The target was the type IV pilus assembly protein PilZ from Ectothiorhodospiraceae.

Target sequence: MNDASHDNQERRQFFRIDDTLALSWVAVAPNRIGAVMEQLRREEDLGVAAEETFAALSRRAEKLRRVQEPEIRALFELVEQRLEMLADRMLHWDRRNTRADLQQVNLSAGGVAFRTVQPVLVGECMVIRLGLLEMRRTVFAGGRVVRSQEDAPGQWWVAVAFQHIREEDQQKVLQYTLHKQSLQIKAQQKQGE

Starting minibinder sequence: MSSRKRSRDDDEDDDEAVKRLSHQVFHDDVIWGLQVILYVIKDFSDSRDSDDSDDSDSDYKEDIKEIRDDLKELLKIFRKMV

Computed backbone of the complex, before any changes:
């Protein structure tokens, strides 16, 4: 009659997946988690706005290269050359967030485990940026290290339990993990045939 | 079995400070590049307006205005990142 607490704990467990996704993190003091998360989210939003504005600017500059007037054509050839240099810097910055951050992780809606070359202590807090690449979505989560084990020379396997995550972001992670689980089940069924 | 506790905690804090400085230098370079482009376009537009007596209907004047507005918006965005 009084086993409802066991059932509630089983219903609160989140499905876990192994996947390759973009992950970066920053160590923070426990009382700074909220402020750092809001700063990083604001920077992410500004980056998206900059990419959208730059794309519109580049389309207009390319249009102006096609006009018949030689002085306008020459001006916007120079402008487009400069825009390409800036675009390379912006794209290189985006690739650092995407390619350099790619790593194998174990992910659930309640936490993430990943490898790092910096030893972190159990109990330390961090803000984690997750790039859910197939959904083209970014999620921020604040959490506490619950395990840190050296499993290769100079590398630590670190597990973080999320303690601060917006409900909408946690739903995105849950949707992502269920989607990846569905794909893994379909792949196993095709191999079984 | 006890493990050694040789720590280099001060060096780890220095690595984070270097990362922050590198990002600031990147943003300053982009802001400067956008300012140069905006200056060149504004100088071209000012020079043409003083001598232009042509009344042709050209879409490029509006497109140039939109490009200047987008450059100003990009400058505004990148200044907020600093």

All structures and mutation effects were obtained by computation, and none was measured experimentally.

Trial 1 took the starting binder as the template and changed H to K at position 23, F to L at position 44 and D to M at position 63. H23 had no stable partner, F44 lay against target I72 and L75, and D63 touched target K63 and L64, forming a salt bridge with the lysine. The variant was predicted to bind worse and could not be placed reliably on the target. A smaller hydrophobic contact and a lost charge pair may both have contributed.

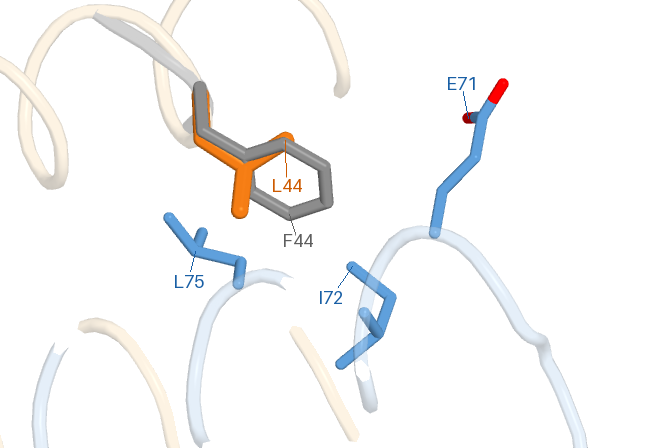
F to L at binder position 44 beside target E71, I72 and L75, with the old side chain in gray, the new one in orange and target residues in blue. Only one of the repeated predictions is pictured each time, with dashes for its possible hydrogen bonds; only those that persist from model to model count as bonds in the text.

In trial 2, the only mutation was I to F at position 37, where the binder's first helix met target V79, R82 and L83. The modelled interface deteriorated sharply, leaving no dependable pose. Since phenylalanine is also hydrophobic, the likely difficulty was fitting its larger, rigid ring into the site.

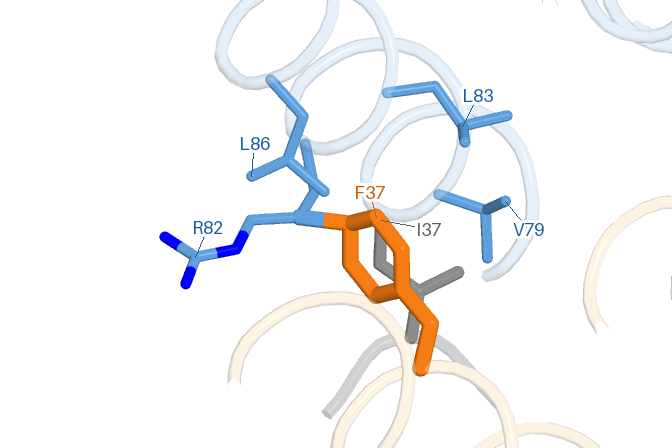
I to F at binder position 37, with target V79, R82, L83 and L86.

Trial 3 combined F to I at position 26, F to K at position 44 and L to Y at position 74. In the template, F26 rested on target R89 and W93, F44 on I72 and L75, and L74 on A50, T53 and F54. This design was far inferior by the score, and its placement was uncertain. Losing two aromatic contacts and crowding the site of L74 were plausible causes that could not be separated.

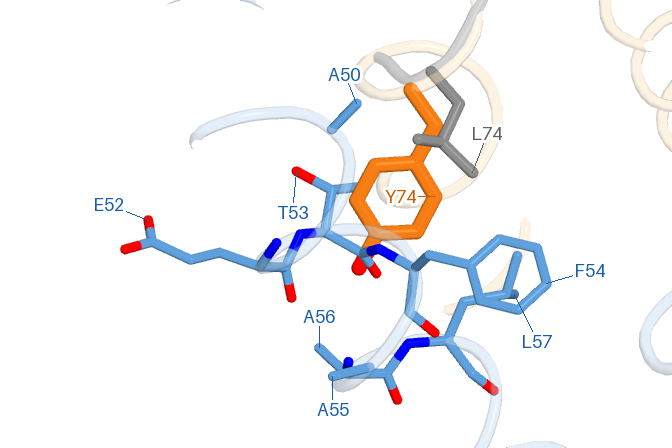
L to Y at binder position 74, overlaid on the earlier pose, with target A50 and E52 through L57.

Trial 4 repeated F to I at position 26, adding I to W at position 64 and F to L at position 78 in the second helix. F26 had contacted target R89 and W93, I64 target F76, and F78 target A50 and M90. By the model, the variant was much less likely to bind. No reliable complex emerged, so crowding of target F76 by the tryptophan remained only one possible explanation.

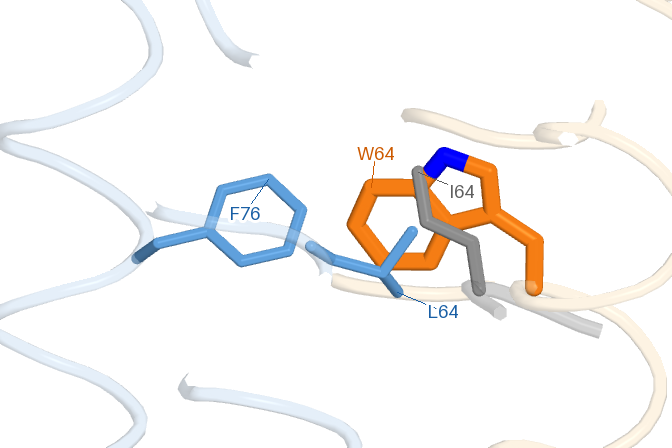
I to W at binder position 64, with target L64 and F76.

Trial 5 changed I to K at position 37, replacing the side chain that lay among target V79, R82 and L83. The mutation was computed to be strongly unfavorable and gave no trustworthy pose. Lysine would have put a positive charge between two hydrophobic residues and beside an arginine, probably a costly arrangement.

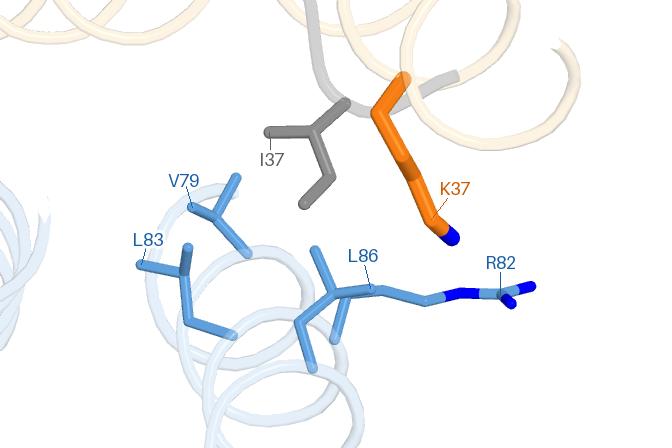
I to K at binder position 37, overlaid on the earlier pose, with target V79, R82, L83 and L86.

The mutations in trial 6 were E to L at position 16, R to M at position 48 and L to H at position 71. E16 had no consistent contact, R48 in the loop between the helices formed salt bridges with target E69 and E71, and L71 touched target L57. Predicted binding was far worse, and the binding mode was unresolved. Methionine could not retain the charge pairs, and the polar histidine may have suited L57 poorly.

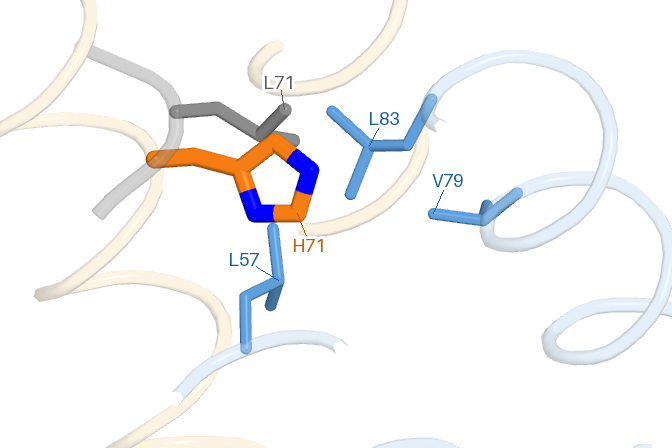
L to H at binder position 71, with target L57, V79 and L83.

Trial 7 introduced F to L at positions 26 and 44, together with M to R at position 81. The two rings had covered target R89 and W93, and I72 and L75, respectively, while M81 met target L46. The result was markedly inferior by the score. Its contacts could not be established, but smaller side chains and a charge beside L46 would be expected to weaken hydrophobic packing.

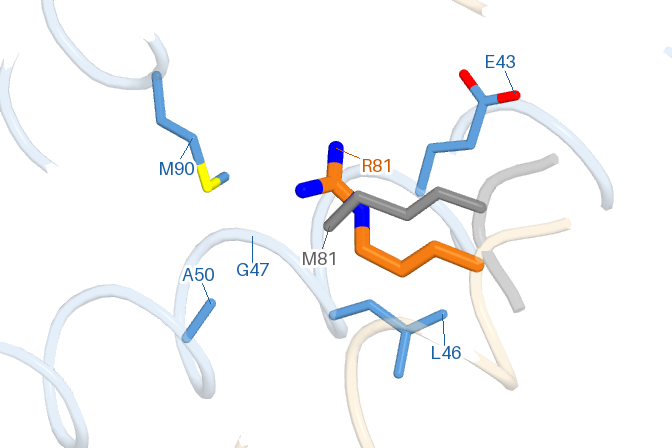
M to R at binder position 81, with target E43, L46, G47, A50 and M90.

Trial 8 changed D to Y at position 29, I to D at position 37 and E to W at position 66. D29 had formed a salt bridge with target R89, I37 had contacted target V79, R82 and L83, and E66 had lain along target R60. The combination was computed to be unfavorable, with no well-defined pose. Two acids near arginines were gone, and aspartate probably replaced the nonpolar contacts of I37 poorly, even with R82 nearby.

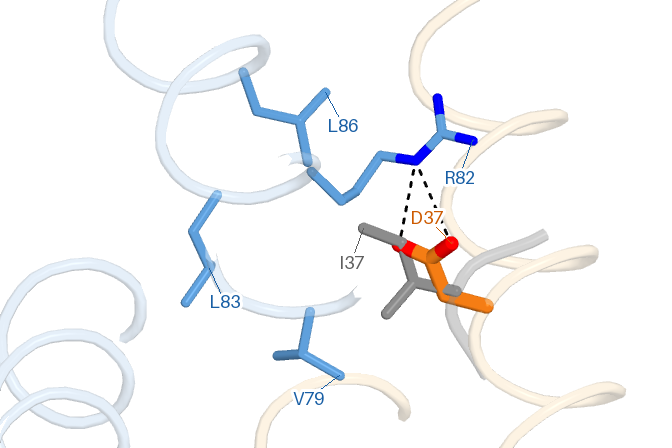
I to D at binder position 37, with target V79, R82, L83 and L86.

Trial 9 tested I to L at position 41, R to H at position 48 and D to K at position 70. I41 had touched target F76 and V79, and R48 had paired with target E69 and E71. D70 had contacted target T53 and L57 and bridged to R60. The modelled interface deteriorated, and the binder's position became uncertain. Weakening one charged contact and reversing the charge at another could have accounted for this.

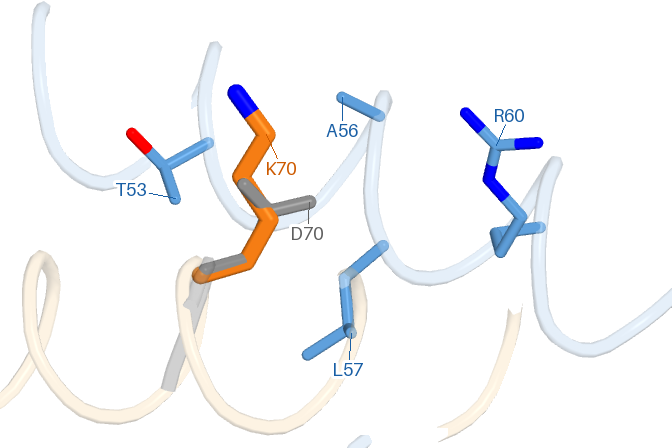
D to K at binder position 70, with target T53, A56, L57 and R60.

Trial 10, again made from the starting design, changed F to N at position 78, where the ring near the end of the second helix lay against target A50 and M90. The variant was predicted to bind far better and became the template. N78 itself made no lasting contact. The binder shifted, bringing its V18 against target Q39 and L40 and its L21 against target W25, while F26 left target W93. Removing the ring may have allowed a better overall fit, although the local contacts did not explain the gain.

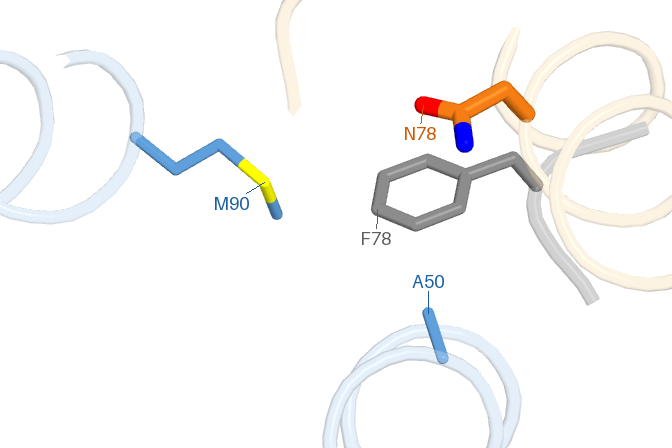
F to N at binder position 78, with target A50 and M90.

Trial 11 changed R to V at position 8, an N-terminal loop residue with no regular target partner. Predicted binding was essentially unchanged, and the template was kept. Valine also made no persistent contact, consistent with a position outside the interface.

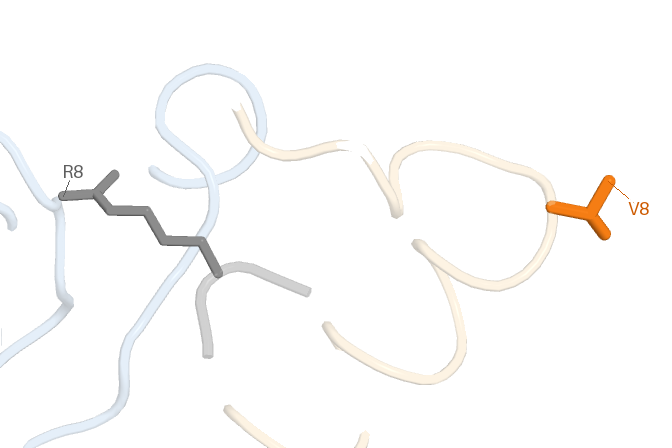
R to V at binder position 8, with the old binder overlaid on the new pose and no target residue near enough to draw.

Trial 12 combined M to N at position 1, F to V at position 44 and E to P at position 66. M1 had no fixed partner, F44 in this template touched target E71, I72 and L75, and E66 touched target R60. The model made binding much less likely. V44 reached only I72, P66 still met R60, and N1 remained free. Binder R48 lost both salt bridges and D63 its packing against target K63, although binder Y60 gained target V67 and F76. The smaller valine and a helix-disrupting proline may have unsettled this end of the interface.

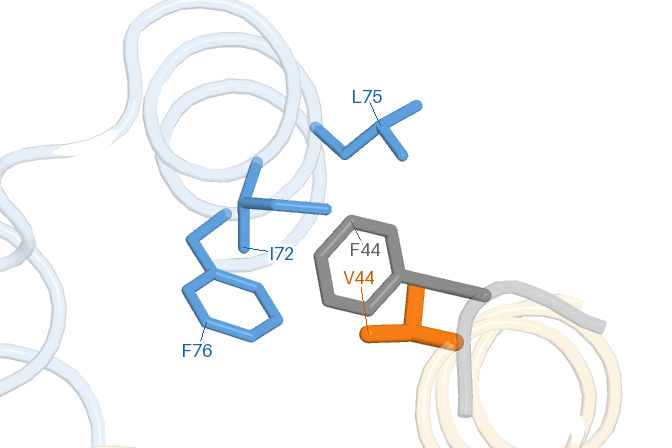
F to V at binder position 44, with the old binder overlaid on the new pose beside target I72, L75 and F76.

Trial 13 examined D to M at position 63 alone. The aspartate had formed salt bridges with target R60 and K63 and rested against K63 and L64. This mutation was computed to be highly unfavorable. Methionine kept only the L64 contact, and a new bridge from binder E66 to target R60 apparently did not compensate, suggesting that this basic patch needed a negative charge at position 63.

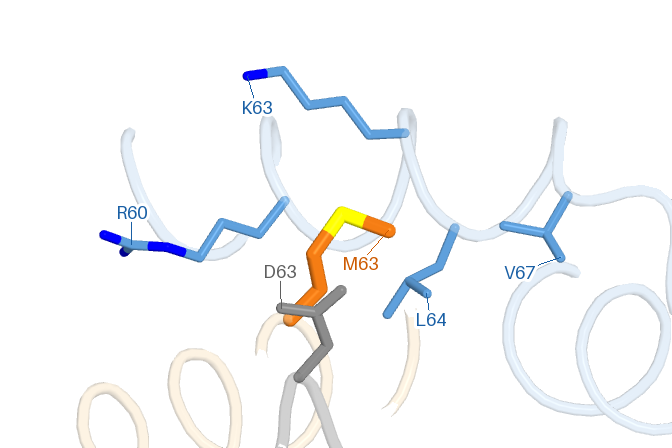
D to M at binder position 63, with target R60, K63, L64 and V67.

Trial 14 changed R to V at position 8, K to R at position 19 and D to R at position 28, none of which had engaged the target consistently. The design was superior by the score, and all three mutations passed into the template. R19 formed a salt bridge with target D101, while V8 and R28 found no stable partners. In a shifted pose, binder F26 settled against target R89 and W93, and the V18 and L21 contacts disappeared. The new bridge or the F26 packing may have helped, but no single mutation could be credited.

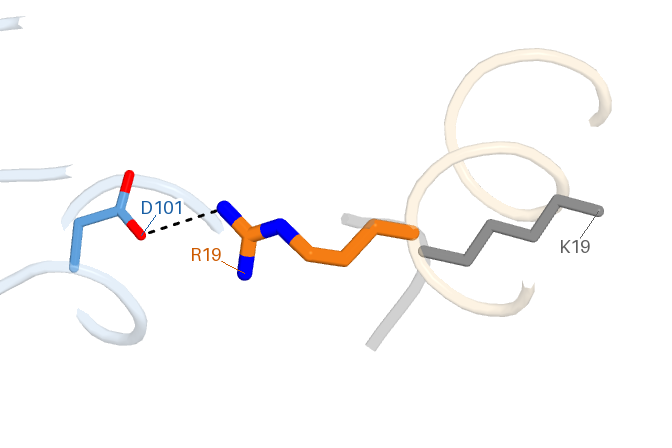
K to R at binder position 19, with the old binder overlaid on the new pose beside target D101.

In trial 15, V to S at position 36 altered a first-helix residue that had no sustained target contact. The variant was predicted to bind worse. S36 formed a hydrogen bond to target R82, but the binder moved: D14 gained target R32 and V36, and A17 gained target V26, whereas H23 lost target W93 and F26 lost target R89. The added contacts possibly failed to offset the lost packing.

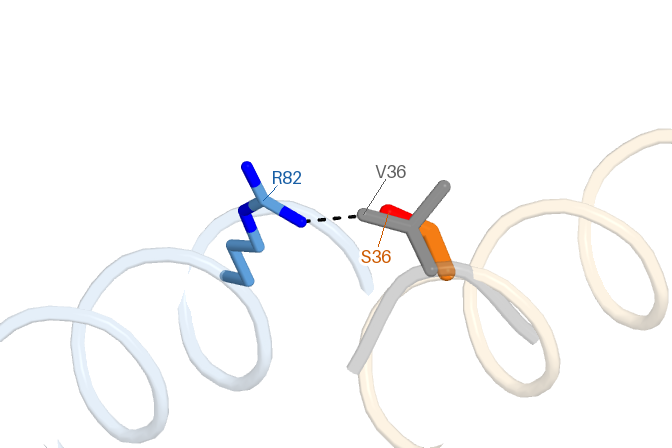
V to S at binder position 36, with target R82.

Trial 16 changed H to K at position 23, I to F at position 67 and D to L at position 70. In the template, H23 touched target W93, I67 sat among target L57, R60, A61 and F76, and D70 touched only target T53. The modelled interface improved, and the mutations were retained. K23 kept W93 and added a salt bridge with target E43. F67 preserved the isoleucine's contacts while reaching target V79 and L83, and L70 lay against target A56 and L57. Elsewhere, binder I64 gained target L64, and D29 lost its packing against target R89. Fuller hydrophobic packing and the new charge pair were likely contributors, though neither was isolated.

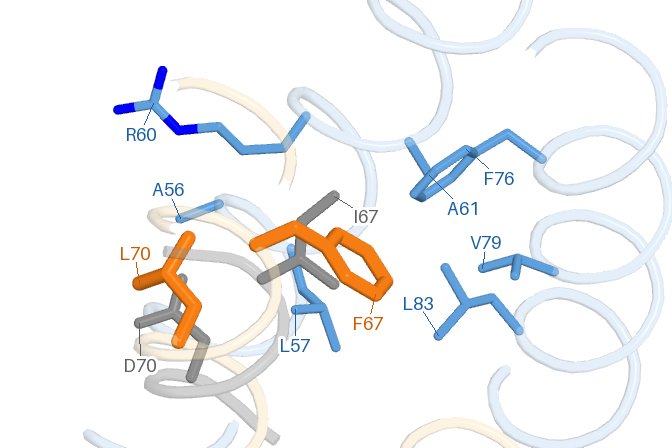
I to F at binder position 67 and D to L at position 70, with target A56, L57, R60, A61, F76, V79 and L83.

The design from trial 16 was the best overall and was predicted to bind far better than the start. It carried N78 from trial 10, V8, R19 and R28 from trial 14, and K23, F67 and L70 from trial 16. Its interface was modelled with confidence, although the bridge from R19 to target D101 no longer appeared.

Final minibinder sequence: MSSRKRSVDDDEDDDEAVRRLSKQVFHRDVIWGLQVILYVIKDFSDSRDSDDSDDSDSDYKEDIKEFRDLLKELLKINRKMV

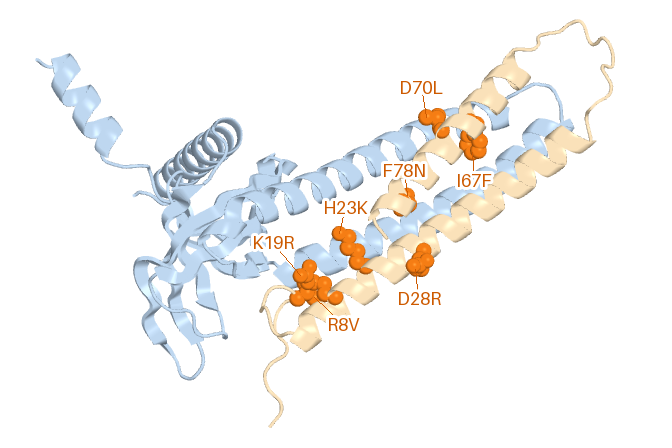
The final complex, with the target in pale blue, the binder in pale orange and side chains that differ from the start as orange spheres.

Overall, the predictions favored two binder helices presenting nonpolar side chains to the target's helical surface around L57, F76, V79 and L83. Binder I37, I41, I64, F67, L70, L71 and L74 formed this core, flanked by the rings of F44 against target I72 and L75 and of F26 against target R89 and W93. Complementary charges lined the edges: binder D63 with target R60 and K63, R48 with E69 and E71, and K23 with E43. Single mutations gave the clearest support for isoleucine at binder position 37, an acid at 63, valine over serine at 36, and asparagine over phenylalanine at 78. The other preferences rested on combined mutations or modelled contacts alone. The predictions argued against a ring or a charge at position 37 and against neutralizing position 63, and less certainly against shrinking F26 or F44, replacing R48, or putting proline in the second helix.